# Editing a minibinder against the thioesterase YigI

The target was YigI, a medium/long-chain acyl-CoA thioesterase from Pseudomonadota: MSKPASLPLAFEPEFIAGLRQIFEEKIPFNHLLGLKITRLEPAAVAARIDMRPDLVGHFAYNRLHGGVISAGLDAMGGLAVMAAIGAKHMDEAPMDRLHRFAKLGTIDLRIDYLRPGIGSHFELRAEVLRLGSRVATTRMEFLGPQGELMSAGAAAYIVS

The starting design was an 88-residue minibinder: NESDYVYVYMSFELVDRSDGSELLVRPAQRFPREEIDNAVAVAAAREIARAYVKAGYTVRAAYEMMGDADASFDPERSEEVDVSDINQ

Computed backbone of the complex, before any changes:
Amino acid sequence: MSKPASLPLAFEPEFIAGLRQIFEEKIPFNHLLGLKITRLEPAAVAARIDMRPDLVGHFAYNRLHGGVISAGLDAMGGLAVMAAIGAKHMDEAPMDRLHRFAKLGTIDLRIDYLRPGIGSHFELRAEVLRLGSRVATTRMEFLGPQGELMSAGAAAYIVS
Amino acid sequence: NESDYVYVYMSFELVDRSDGSELLVRPAQRFPREEIDNAVAVAAAREIARAYVKAGYTVRAAYEMMGDADASFDPERSEEVDVSDINQ
């Protein structure tokens, strides 16, 4: 007997490959930042940035520009929403789910800068607090190499 | 939720064979409640692992079975899935 028809599945390989391509490569600013996805869950995501001279935001000290931190956390909030939408619509084909991301746009972003961005690499985390029909809300964290909290943020995104 | 369905929450540790980069992915698959048991959940996880290997990853896999759509993968309730034959 043949297998049953394909059951709804979130985060299958084709979806993951498309999401990585969009987030890491096809969004030029994310590529510029060097964002690389390290963890994908239905409502929570993580990524990494390696320190580079182009990211330094001080004339004398080797620390991240605050704009790198804010842009990184904005991107991560968007990624968390993309993951949650992808999981919510697991009945749809991967490419149809990926096309929903075209409607995503930042409405509001708040960042608390708590410690200087010093380190060889950084971890960025985001999770969805609420996924509504038109608006999603997220929280985000920017972490140093030993997991020290360097910045925290919250955001809202239009999703339709 | 309404109890007609159960979700199998899975966790895959992926290493990209092309560059050695690591990725943790936690898929979920929805099953009709009467169509799921541990053997079906393991088979589903192995099929997903096979697709990741085809996509160029080395894979470690685990699964857990949950009845709640709002849940997430919990390592404390998971069981490892043997995918050593698939990684070849």

Every structure and binding outcome here came from computation, with nothing measured in the lab.

The site on YigI comprised a loop from S6 to E12, a helix carrying P13, I16 and R20, and a strand from I37 to E41. The binder's second strand formed backbone hydrogen bonds with the target's strand and loop, while its first helix rested against target L9 and P13. Each round edited the best design so far, called the parent.

## Round 1: L23S

L23S made predicted binding much weaker. In the parent, L23 sat on the second strand against target I37 and T38. The variant could not be placed reliably, but a small, polar serine would probably give up that packing.

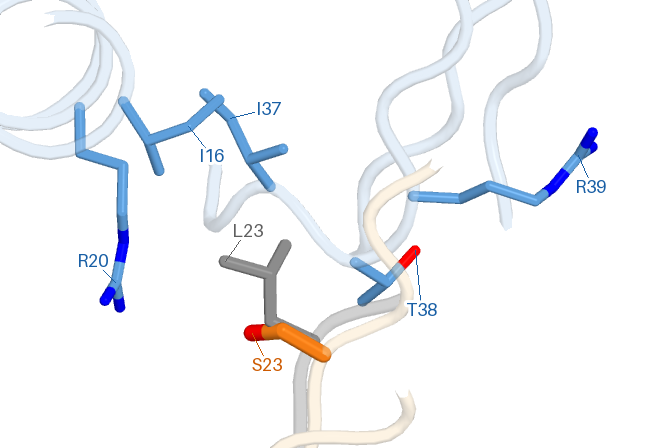
L23S overlaid on the parent's pose, with the old side chain gray, the new one orange and target I16, R20, I37, T38 and R39 blue. These views use one predicted model apiece and draw its polar contacts as dashes; some don't hold up in repeat predictions, and the text doesn't count them.

## Round 2: R26H

R26H was predicted to destabilize the complex severely. Binder R26, also on the second strand, had made a backbone hydrogen bond to target L40 and both packed and formed a salt bridge with E41. Shorter and mostly neutral, histidine seemed a poor partner for that glutamate, although its pose was uncertain.

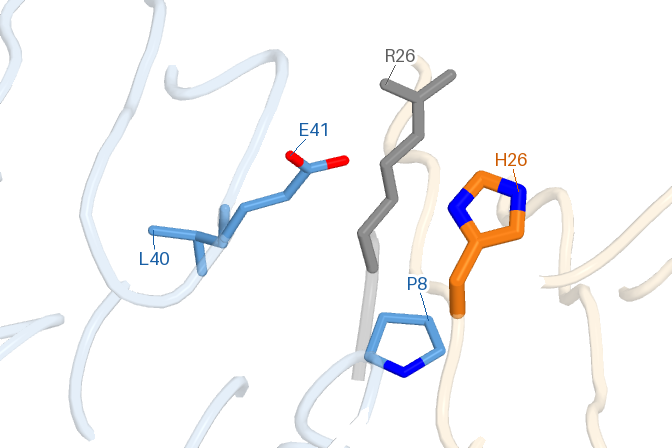
R26H beside target P8, L40 and E41.

## Round 3: L23N

With L23N, predicted binding was far weaker, and no dependable pose emerged. Asparagine is close to leucine in size, which suggested that the patch at target I37 and T38 needed nonpolar character as well as bulk.

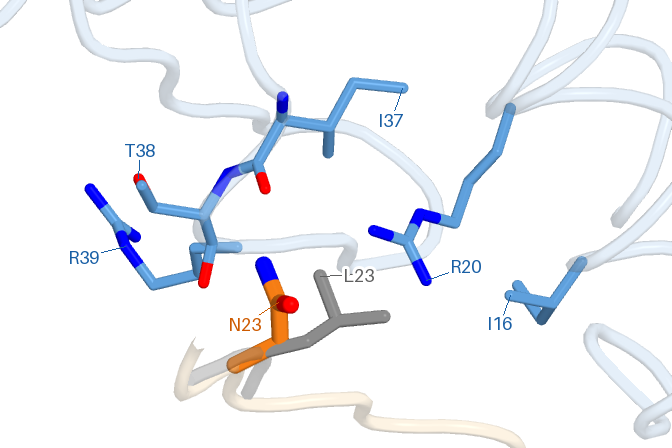
L23N on the parent's pose, near target I16, R20, I37, T38 and R39.

## Round 4: I48R

I48R strengthened predicted binding and was carried forward. On the binder's first helix, isoleucine had touched target L9, whereas arginine hydrogen-bonded to the backbone of A10. Reaching the loop's backbone with a long polar side chain apparently outweighed the lost packing, which included binder F31 against target L7.

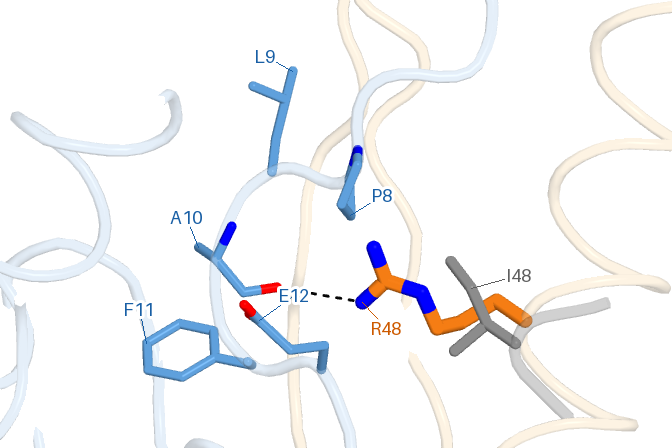
I48R alongside the target loop from P8 to E12.

## Round 5: L23H and E35Y

Together, L23H and E35Y weakened predicted binding sharply and left the pose unresolved. Binder E35, in a loop, had only grazed target A5, so disturbing the leucine against target I37 and T38 was the likelier cause, though neither edit was tested alone.

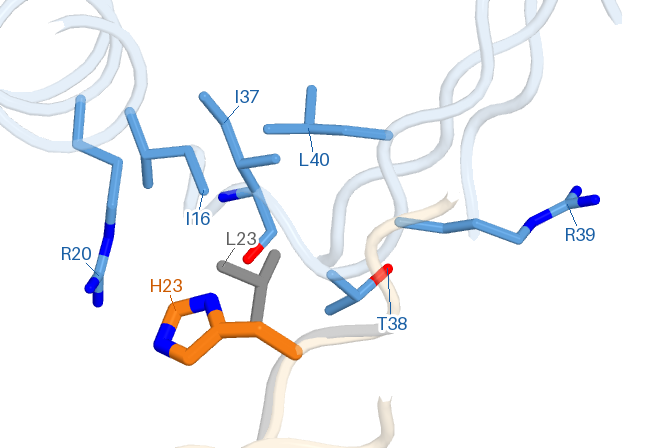
L23H superimposed on the parent, with target I16, R20 and I37 to L40.

## Round 6: L24Q

L24Q left predicted binding about the same, and the parent stayed. Like leucine, glutamine lay against target R39 and made backbone hydrogen bonds to T38 and L40. Strand pairing uses main-chain atoms, which may explain the tolerance. New contacts elsewhere with target L7 and L9 brought no clear benefit.

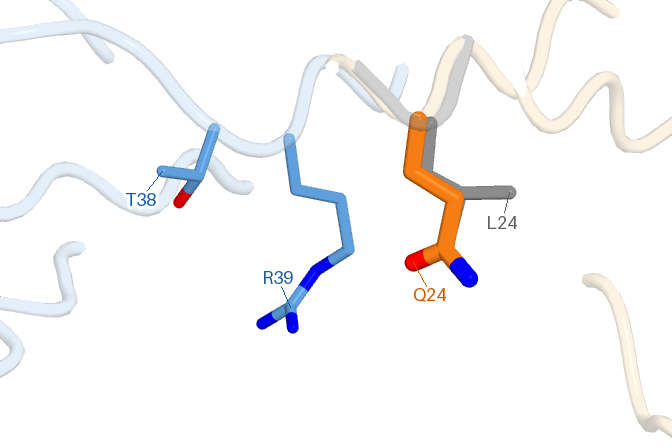
L24Q next to target T38 and R39.

## Round 7: L23F

Predicted binding fell steeply with L23F, which gave no trustworthy pose. Phenylalanine is hydrophobic too, so shape probably mattered: its broad, rigid ring may not have fitted where leucine met target I37 and T38.

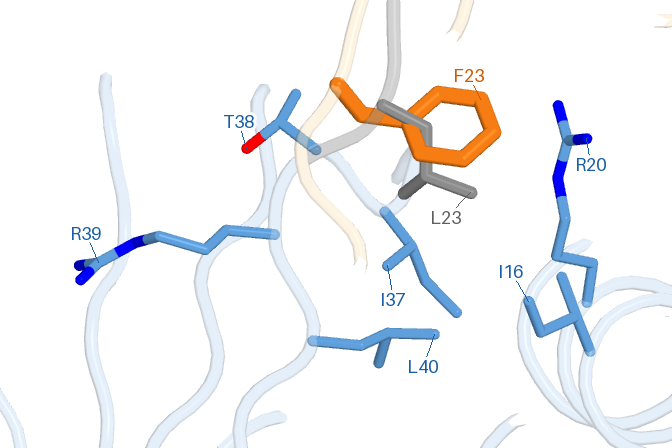
L23F overlaid on the parent, among target I16, R20 and I37 to L40.

## Round 8: R26N

R26N was predicted to destabilize the complex. Asparagine retained the backbone bond to target L40 and the packing on E41, but lost the salt bridge. That pointed to arginine's charge and reach as useful in this parent.

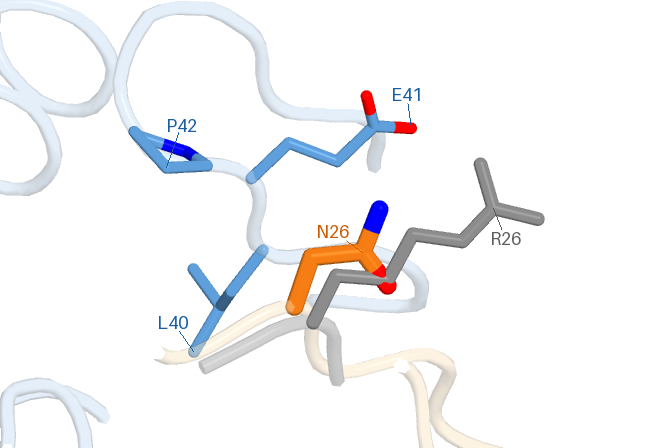
R26N with target L40, E41 and P42.

## Round 9: L23N on the R48 parent

L23N, now tried alongside R48, again made predicted binding much weaker, with no reliable placement. The helix's added hydrogen bond evidently could not compensate for a polar amide facing target I37 and T38.

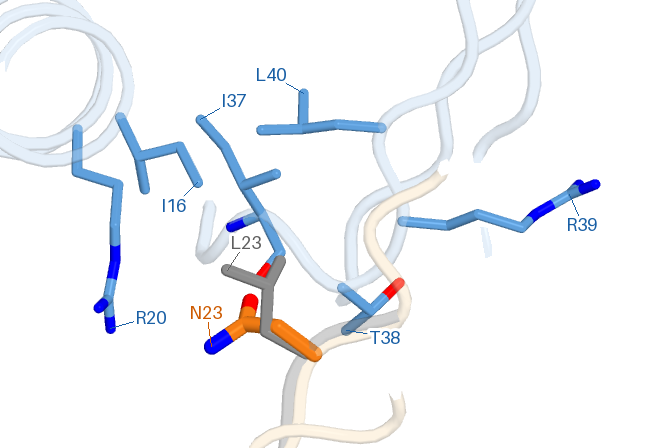
L23N placed on the parent's pose, by target I16, R20 and I37 to L40.

## Round 10: L24W and A51Y

The pair L24W and A51Y was predicted to destabilize the complex greatly. Binder L24 had lain against target R39, and A51, on the first helix, against target P13. Either large ring could have crowded the interface, but without a credible pose or separate tests the cause stayed open.

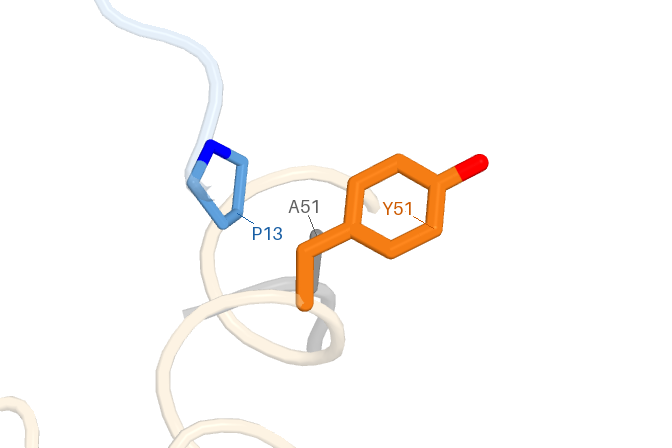
A51Y overlaid on the parent's pose, opposite target P13.

## Round 11: L23Q and A51I

L23Q with A51I gave far weaker predicted binding and no settled pose. Glutamine put another polar group where leucine had met target I37 and T38, while isoleucine added branched bulk near target P13. The first change resembled earlier losses, though both could have contributed.

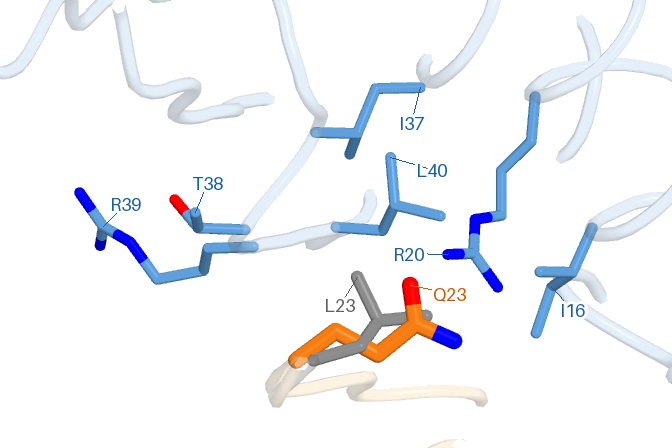
L23Q on the parent's pose, with target I16, R20 and I37 to L40.

## Round 12: R30H and Y52W

Predicted binding was weaker after R30H and Y52W. On the second strand, H30 packed against target P8 and removed a positive charge near target K3. On the helix, W52 still touched target P13 and I16 but lost tyrosine's hydrogen bond to the F11 backbone. Contacts gained with target L7, L9 and A10 did not offset the cost, which could not be assigned to either edit.

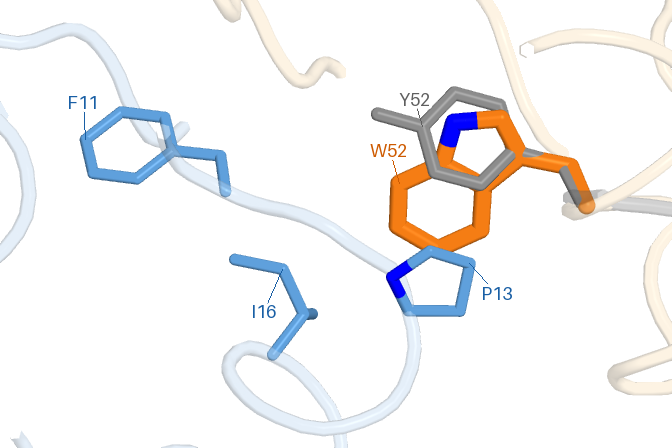
Y52W against target F11, P13 and I16.

## Round 13: R26G and Y57L

Combining R26G and Y57L weakened predicted binding drastically, leaving the pose uncertain. Glycine removed the side chain that paired with target E41 and may have loosened the strand. Leucine, on the third strand, could not reproduce tyrosine's hydrogen bond to target R20. Either loss might have mattered.

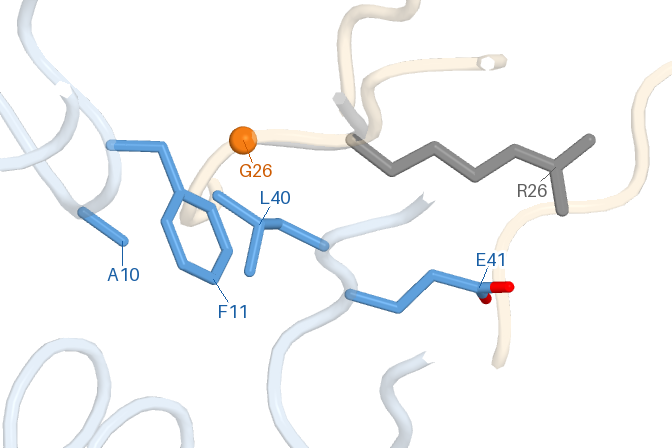
R26G superimposed on the parent, near target A10, F11, L40 and E41.

## Round 14: Y52F

Y52F made little difference to predicted binding and was not kept. The ring stayed on target P13 but lost the F11 hydrogen bond and I16 contact, and binder S21 lost its bond to target R20. Meanwhile, binder A28 and R30 gained backbone bonds to target A10 and P8, perhaps in compensation. The hydroxyl thus looked dispensable, making its loss alone an unlikely explanation for round 12.

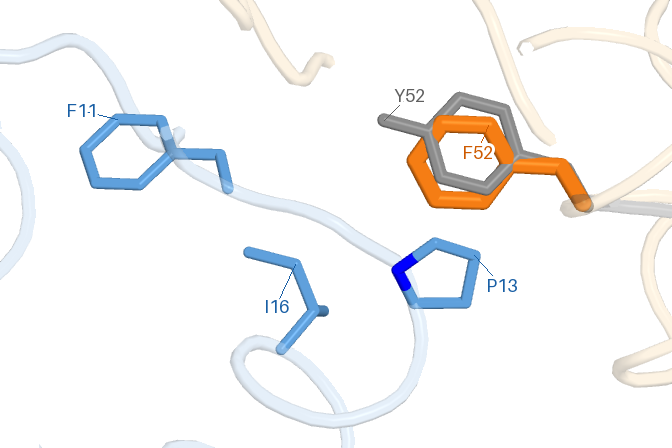
Y52F beside target F11, P13 and I16.

## Round 15: E47K

E47K was predicted to stabilize the complex and joined the parent. Neither residue at this helix position touched the target consistently, so direct contacts did not explain the gain. The effect may have been indirect: binder M10 and P27 now packed against target L9, and Q29 hydrogen-bonded to the target's L7 backbone.

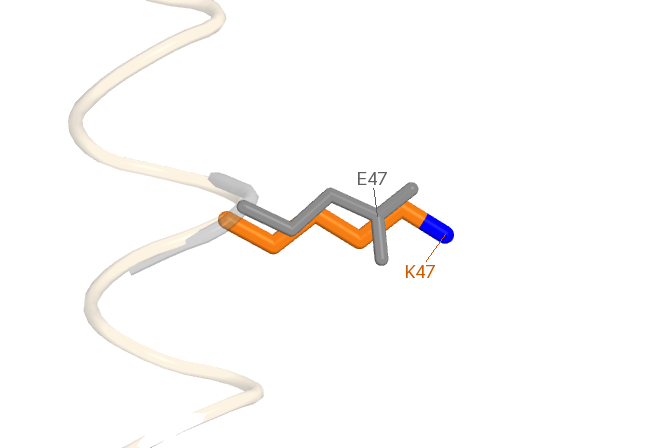
E47K, with no target residue near enough to show.

## Round 16: Y5L and Y57W

With Y5L and Y57W, predicted binding was essentially unchanged, so neither was retained. Binder Y5, on the first strand, had only brushed target K3 and P4, and leucine made no lasting contact. W57 leaned on target R20 where tyrosine had hydrogen-bonded, possibly an even trade, and binder F31 picked up target S6.

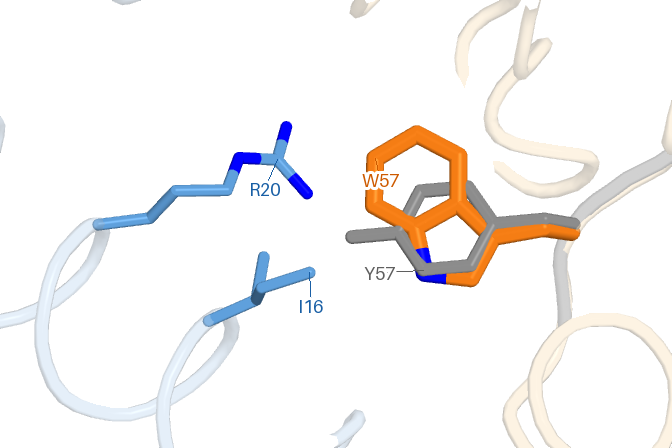
Y57W near target I16 and R20.

## Round 17: P27A and E76D

P27A and E76D produced stronger predicted binding, and both were kept. On the second strand, A27 preserved proline's contacts with target L9 and F11 and added A10, while loop position 76 had no steady contact before or after. Alanine fits regular strand geometry more easily than proline, a plausible explanation that the paired edits could not confirm.

Nearby, binder L23 gained target I16 and R39, V25 lost target I16, and R26 lost its salt bridge to target E41. That bridge was therefore not essential in every setting.

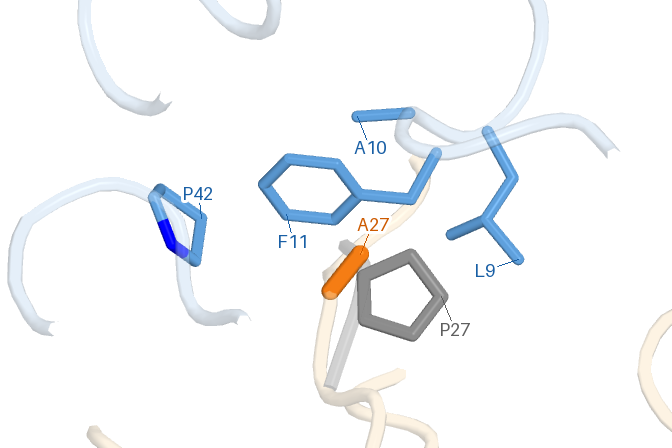
P27A among target L9, A10, F11 and P42.

## The final design

The best design came from round 17 and carried P27A, E47K, I48R and E76D: NESDYVYVYMSFELVDRSDGSELLVRAAQRFPREEIDNAVAVAAARKRARAYVKAGYTVRAAYEMMGDADASFDPDRSEEVDVSDINQ

Its predicted binding was much stronger than the starting design's, and its interface was modelled with confidence. Binder R48 now hydrogen-bonded to the backbones of target L9, A10 and F11.

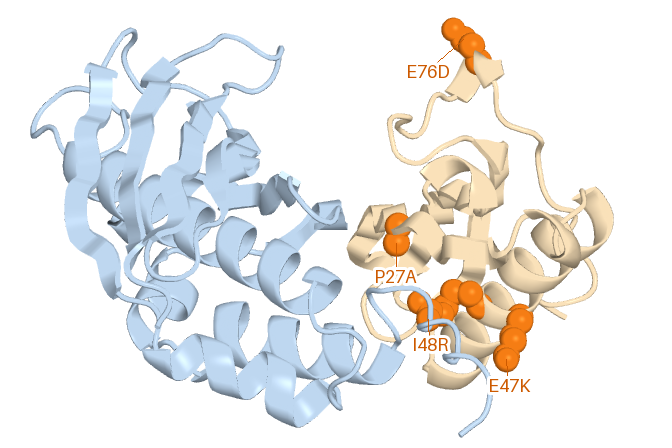
The final complex, with the target pale blue, the binder pale orange and the side chains changed from the start as orange spheres.

## What YigI wants from a binder

The predictions favored a binder strand paired through positions 24 and 26 with target T38 and L40. Leucine was strongly preferred at 23, where every polar or aromatic replacement came with a large loss. Position 24 tolerated glutamine, and arginine was the best residue tried at 26, even though its salt bridge did not persist.

Along the target's loop and helix, the models favored arginine at binder position 48 for backbone hydrogen bonds, and tyrosine or phenylalanine at 52 against target P13. Lysine at 47 helped without steady contact, and alanine at 27 was favored together with D76. Binder D16, S21 and Y57 supplied polar partners for target R20, though a variant with W57 did about as well.

The clearest things to avoid were replacing L23 and putting a shorter, neutral residue at 26. Enlarging A51 also looked risky, but that prediction rested only on paired edits.